# Minibinder design review: Marinomonas polyketide cyclase

The binder covered the edge of the N-terminal strand of a polyketide cyclase from an unclassified Marinomonas, together with the helical surface beside it. The 82-residue starting design paired its fourth strand with that edge and laid its helix against the target's helical surface. All structures and outcomes here are computed predictions, and none has been tested experimentally.

Target sequence: MMNIAISVEINTPIKDVWHDMATDFPNIANWYSPVVKSYELPHTPRLSGAPCSGRVCEFTQDEMGLKAAERITQYDEGNKRLEVEVDIINTHSIAMIRGNHASFQLSEISPARTLLIFRAKPELKLLGRVLSPLLQMTLCSQFMDMLNAFKQYSEGLKRAF

Starting binder sequence: GEEVLFEEDLGDGASVRVTKRRDENGKRTYTLEARSPDNRNVVQIEYEPDDDEDEDELDAMFLQMGREALAELQEQARRAAQ

Co-folded model of the target and the binder:
């Protein structure tokens, strides 16, 4: 069983980070370049209080290409916590990951600074049970790239009054 | 007990630490932690192997991951100094 935890500090007030990450959950294609298209998860009931049911992230231009369907399984605005169940769609035989359980937790460092803690529990395919340094470093690197892209996005936004 | 497989401190507060631990039930846990002091980013990987996974192979793999994480921190430090 594999657990990944990554924390990043974001020089943005916690309510704005929460808006960018959780309230605007489907907007990932505007800040994370490997996602070419993203939209609200269709035909899925949403949790009470959640802004949507989840998101679909498309990583290729091909309708039959790689996608991630991310369903919100916990949404807690008061505690600034979001949990998702991720299913990988149209995986190739070399992709060793079937899915992922992920959480995003925010906490306030100061009025202008937020700590984001991302946790992932990847679900590996049968052939992927053999632990590989390349696979682990690749997964960690991809999550780090995503979180750094989000940090840059959230810190760079002009806020409306 | 906890055993340190790899540990390096870069002098600016950045560090990489790789450990393995066996709990009271004999369960094995490998942990890699990489810290960057400038951004205060922390990456932690924690792995609980199955009983049939070879310990020598796991030790070698996590040692290699520690060396790769250290190299990444050193590259980030070079870029920050430019």
């Amino acid at each position: 069983m594999m657990n990944i935890a990554i924390s990043v500090e974001i020089n943005t007030p916690i309510k704005d980070v929460w808006h960018d990450m959780a309230t605007d959950f489907p907007n990932i294609a505007n800040w994370y370049s490997p996602v070419v298209k993203s939209y609200e998860l269709p035909h899925t009931p949403r949790l009470s209080g959640a802004p949507c049911s989840g998101r679909v992230c498309e990583f290729t231009q091909d309708e039959m290409g790689l996608k991630a369907a991310e369903r919100i399984t916990q949404y807690d605005e008061g505690n600034k916590r979001l949990e998702v169940e991720v299913d990988i769609i149209n995986t190739h035989s070399i992709a060793m990951i079937r899915g992922n359980h992920a959480s995003f937790q925010l906490s306030e460092i100061s009025p202008a600074r937020t700590l984001l803690i991302f946790r992932a529990k990847p679900e590996l395919k049968l052939l992927g049970r053999v632990l590989s340094p390349l696979l682990q470093m690749t997964l960690c690197s991809q999550f780090m790239d995503m979180l750094n892209a989000f940090k840059q996005y959230s810190e760079g936004l002009k806020r409306a009054f | 007990g906890e055993e340190v497989l790899f540990e390096e401190d870069l002098g600016d507060g950045a560090s990489v630490r790789v450990t393995k631990r066996r709990d009271e039930n004999g369960k094995r846990t490998y942990t890699l932690e990489a810290r960057s002091p400038d951004n205060r980013n922390v990456v932690q990987i924690e792995y609980e192997p199955d009983d049939d996974e070879d310990e020598d192979e796991l030790d070698a793999m996590f040692l290699q991951m520690g060396r790769e994480a250290l190299a990444e921190l050193q590259e980030q430090a070079r870029r920050a100094a430019q």

1. V42T with M65F gave a predicted gain over the starting design and became the running best. On the binder's fourth strand, threonine kept valine's backbone pairing with target S7 and added a hydrogen bond through its hydroxyl. On the binder's helix, methionine had lain against target P133, Q136 and M137, whereas phenylalanine met L134 and M137, a nonpolar patch suited to an aromatic ring. Either mutation could have supplied the gain.

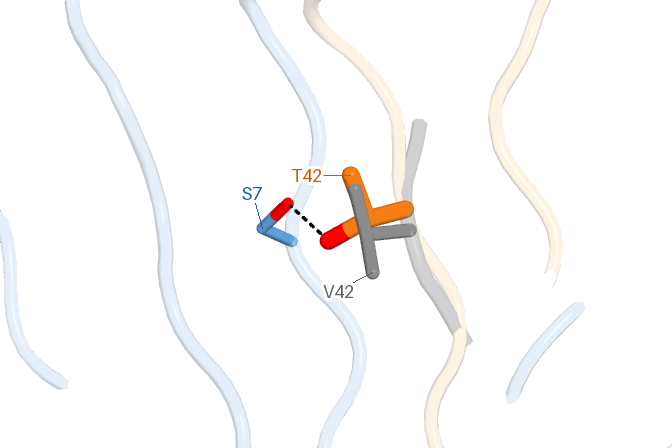
V42T beside target S7, with the old side chain in gray, the new one in orange and the target in blue. In every panel, a dashed line is a polar contact in that particular model; a bond that most other predictions lack is treated as absent in the text.

2. R40M, V43L and I45W, all on the fourth strand, produced a large predicted loss. Methionine gave up the salt bridge to target E9, and leucine kept target I6 but traded M144 for C140. Tryptophan left target M2 and reached P133 and Q136. Lost charge pairing and excess bulk were both plausible causes.

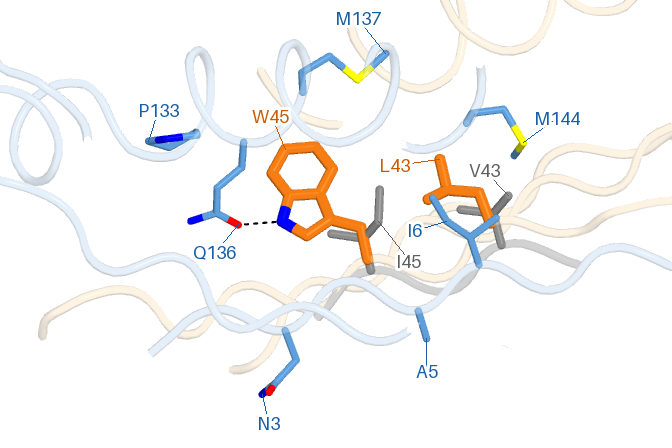
I45W and V43L among target residues including I6, P133, Q136, M137 and M144.

3. With N41I and L58D, predicted affinity was about the same, and neither was kept. The strand asparagine had touched target V8 and hydrogen-bonded to the E9 backbone, while isoleucine settled against the hydrophobic I6 and M144. In the helix, aspartate gave up most of leucine's contact with target P133, so opposing effects may have cancelled.

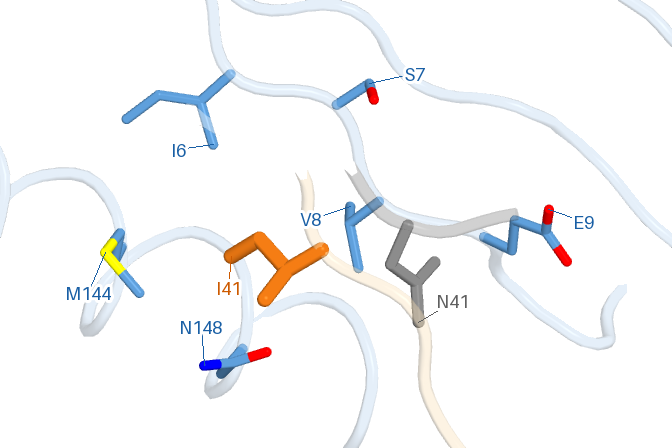
N41I with target I6, S7, V8, E9, M144 and N148.

4. T42I and M61N were predicted to impair binding severely. Isoleucine preserved the backbone pairing with target S7 but lost threonine's additional hydrogen bonding. The shorter, polar asparagine in the helix still met target P133 but no longer reached L134. The binder also shifted on the target, and the loss could not be assigned to either mutation.

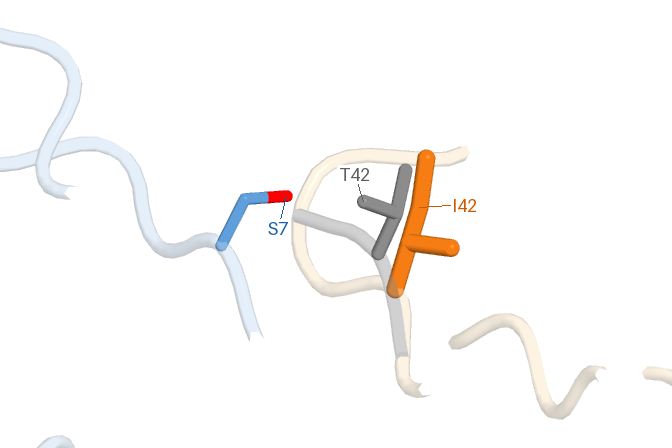
T42I next to target S7.

5. Predicted affinity was far lower with R40L and Q76E. Leucine stayed against target E9 and paired with its backbone, but could not replace arginine's salt bridge. Helix position 76 had no stable target contact before or after. The salt bridge therefore seemed the likelier cause, even though arginine had sat near the like-charged target R113.

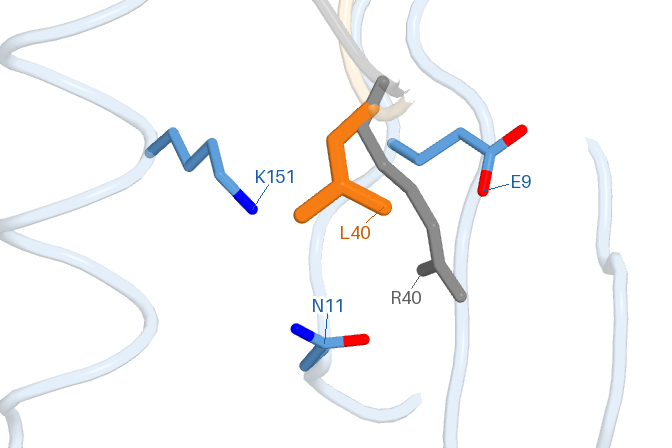
R40L with target E9, N11 and K151, the old binder superimposed on the new pose.

6. Y47V alone caused a large predicted loss. At the end of the fourth strand, tyrosine had spanned target M1, M2 and P133, linking the target's N-terminus to its helical surface. Valine was probably too small for that role, although the variant could not be placed reliably enough to read its contacts.

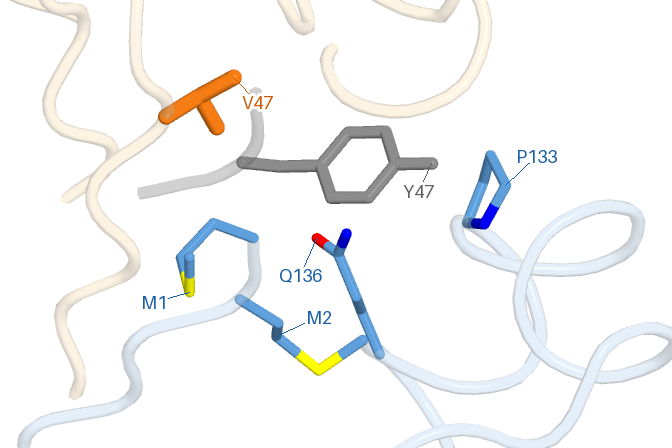
Y47V with target M1, M2, P133 and Q136.

7. I45M with E53A lowered predicted affinity. The strand methionine kept target M137 and C140 but exchanged M2 for Q136, and binder Y47 came away from target M1 and M2. The loop glutamate had only grazed target P133, so a loosened hold on the target's N-terminus was the more plausible explanation.

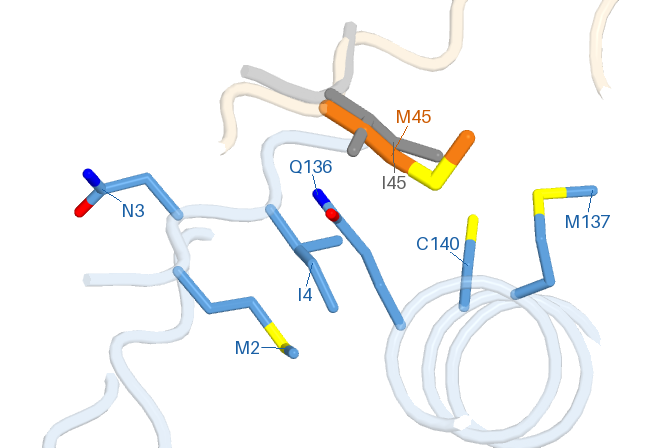
I45M with target M2, N3, I4, Q136, M137 and C140.

8. R40M, E48L and F62W together gave a predicted loss. Methionine reached target K151 but again forfeited the salt bridge to E9. The loop leucine retained the backbone bond to target M1, and the helix tryptophan added contact with target Q136. Binder Y47 and M61, however, lost target P133 and L134 respectively, leaving several possible causes.

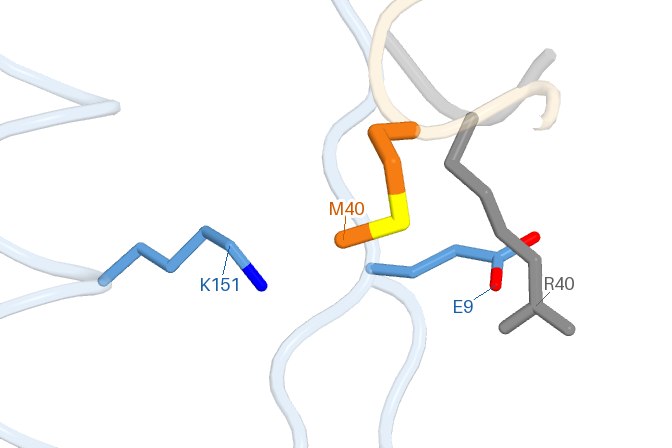
R40M with target E9 and K151, the old binder overlaid on the new pose.

9. Y47L on its own was predicted to impair binding greatly. Leucine only brushed target M1 and Q136, where tyrosine had rested against M1, M2 and P133, and the binder moved. Taken with the valine result, this suggested that hydrophobicity was insufficient here without tyrosine's reach, ring or hydroxyl.

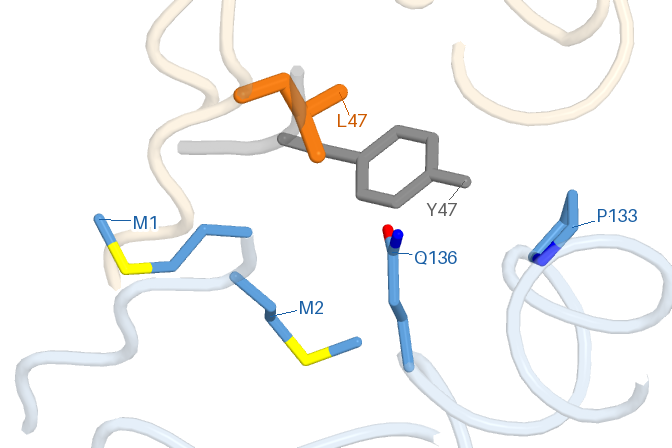
Y47L with target M1, M2, P133 and Q136.

10. For T42Q, E48V and D50V, predicted affinity was lower. Glutamine retained only the backbone pairing with target S7. In the binder's loop, V48 kept the backbone bond to target M1, and V50 made marginal contact with target R129. Losing threonine may have mattered, as may replacing acidic loop residues with valines that found little to bury against.

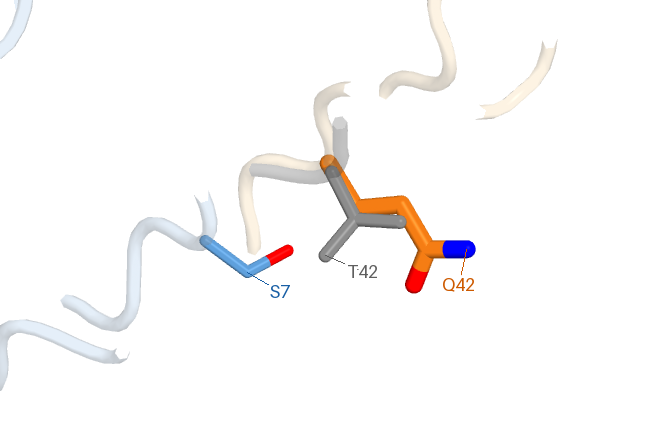
T42Q next to target S7.

11. N41Q alone was predicted to improve binding and joined the running best. Asparagine had engaged V8 and the E9 backbone on the target's strand. Glutamine, longer by a methylene, instead hydrogen-bonded to N148 on the target's helix. The extra reach probably gave the same amide group a more favorable partner.

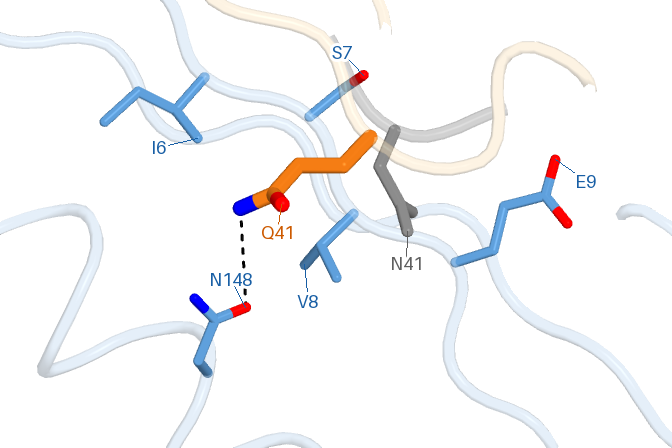
N41Q with target I6, S7, V8, E9 and N148.

12. T19S, Q44E and E53G brought a predicted loss. Binder positions 19, in the second strand, and 53, in a loop, had no lasting target contact, and glutamate kept the backbone pairing with target A5. The mutated sites thus offered no direct explanation. Nearby, binder I45 lost target M137, while Y47 traded target M1 and P133 for Q136.

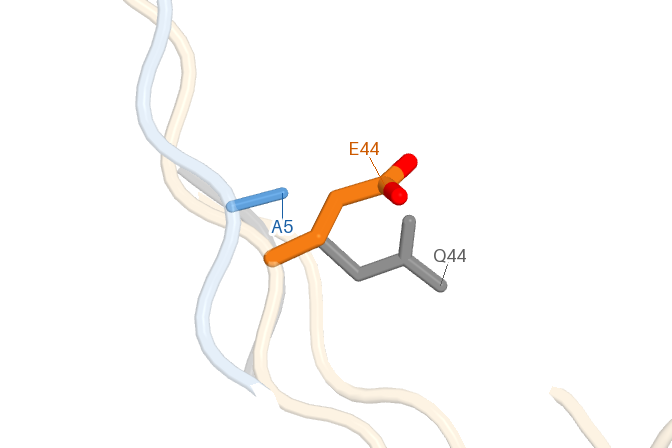
Q44E next to target A5.

13. Q44E, F62M and L73F raised predicted affinity, and all were carried forward. Position 44 again kept its pairing with target A5. In the helix, methionine gave up phenylalanine's contact with target P133, while the new F73 lightly touched target M144 and N148. Binder D38 gained a hydrogen bond to target K151, and binder N39 gained one to N148. Closer engagement of that helical stretch may explain the gain, but no mutation was isolated.

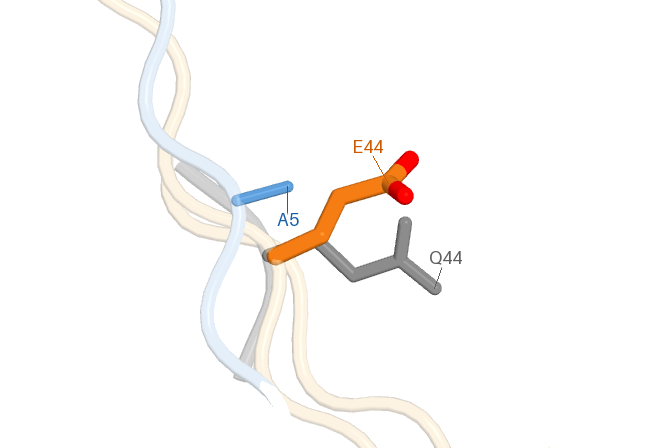
Q44E alongside target A5.

14. Q41V with F65I left predicted binding essentially unchanged, and the running best stood. Valine met target V8 in place of glutamine's contacts with I6, M144 and N148. Isoleucine kept target M137 and C140 but lost S141 and M144. New contacts from binder V43 and I45 to target I4 may have compensated, and glutamine's hydrogen bonds appeared dispensable in this setting.

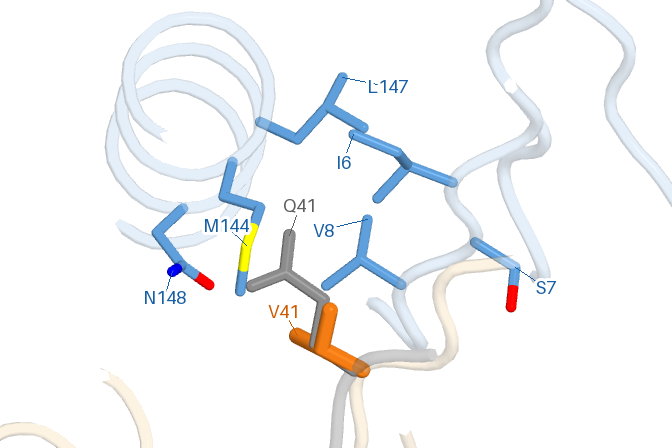
Q41V with target I6, S7, V8, M144, L147 and N148.

15. E68M made no appreciable difference to predicted affinity and was not retained. This helix position had touched target M137 in the starting design, but by now neither glutamate nor methionine held a stable contact, so the added hydrophobicity apparently went unused.

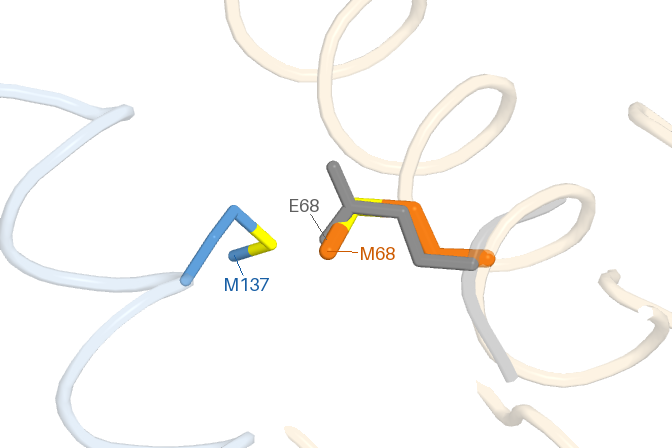
E68M with target M137.

16. Q41S and T42I led to a large predicted loss. Serine only skimmed target S7 and V8, giving up glutamine's contacts with I6, M144 and N148, and binder D38 and N39 also let go of the target's helix. Position 42 showed the same backbone pairing with target S7 before and after. The contacts pointed to serine, although T42I had also been part of an earlier large loss.

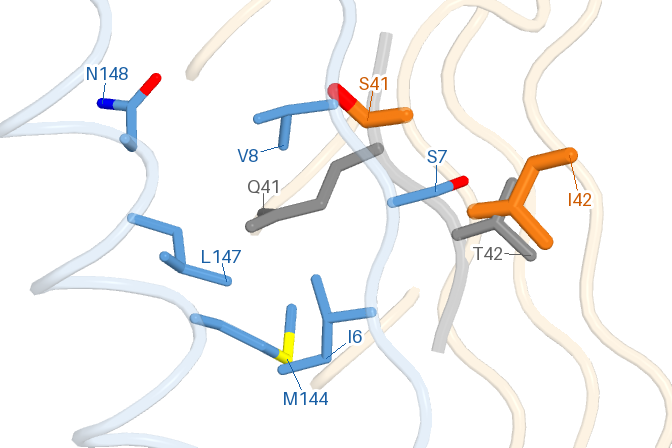
Q41S and T42I with target I6, S7, V8, M144, L147 and N148.

17. With R40P and Q41I, predicted affinity fell sharply. Proline still touched target E9 but removed the salt bridge, and its constrained backbone generally suits strands poorly. Isoleucine made only glancing contacts where glutamine had hydrogen-bonded to target M144 and N148. Since isoleucine had been tolerated here in variant 3, proline was the stronger suspect.

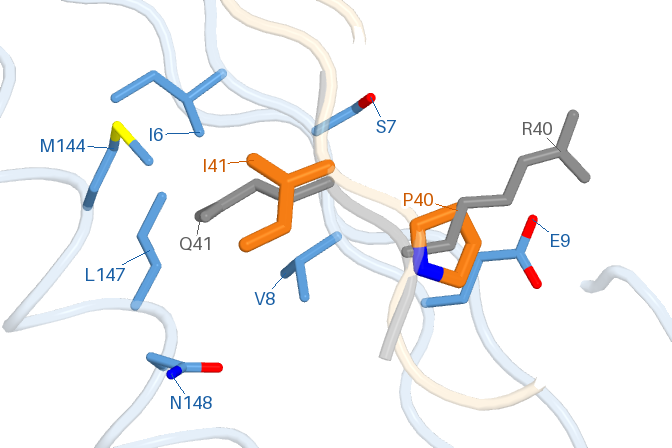
Q41I and R40P with target residues including I6, E9, M144 and N148.

The best design overall was variant 13, which carried N41Q, V42T, Q44E, F62M, M65F and L73F. Its predicted affinity was far higher than that of the starting design, and its interface was modelled with confidence.

Final binder sequence: GEEVLFEEDLGDGASVRVTKRRDENGKRTYTLEARSPDNRQTVEIEYEPDDDEDEDELDAMMLQFGREALAEFQEQARRAAQ

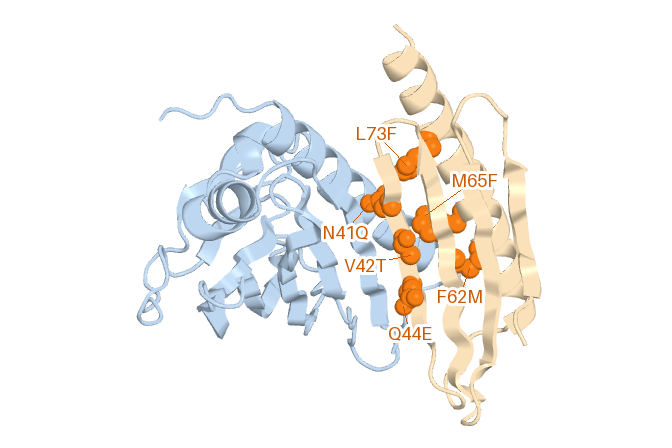
The final complex, with the target in pale blue, the binder in pale orange and side chains that differ from the start as orange spheres.

The predictions favored a binder strand paired with the target's edge, with the backbones of positions 42, 44 and 46 bonded to target S7, A5 and N3. At one end they favored arginine at 40, opposite target E9. Every variant that replaced it fared worse, although none changed it alone. At the other end they favored tyrosine at 47, which finished against target M2 and hydrogen-bonded to Q136. Between these, compact hydrophobic residues suited binder position 43, against target I6 and M144, and position 45, against target M2 and C140.

Glutamine at 41, reaching target N148, was the only isolated gain, though branched hydrophobic residues were tolerated there in some combinations. Threonine was preferred at 42, but its side-chain hydrogen bond was absent from the final model and could not be the whole reason. On the binder's helix, the favored arrangement put nonpolar L58 and M61 over the target's P133 and L134 patch, and a sizeable hydrophobic residue at 65 over target M137 and C140.

The predictions argued most directly against valine or leucine at 47. With less certainty, because the mutations came in groups, they also disfavored uncharged residues at 40, serine at 41, isoleucine or glutamine at 42, longer or bulkier side chains at 43 and 45, and asparagine at 61.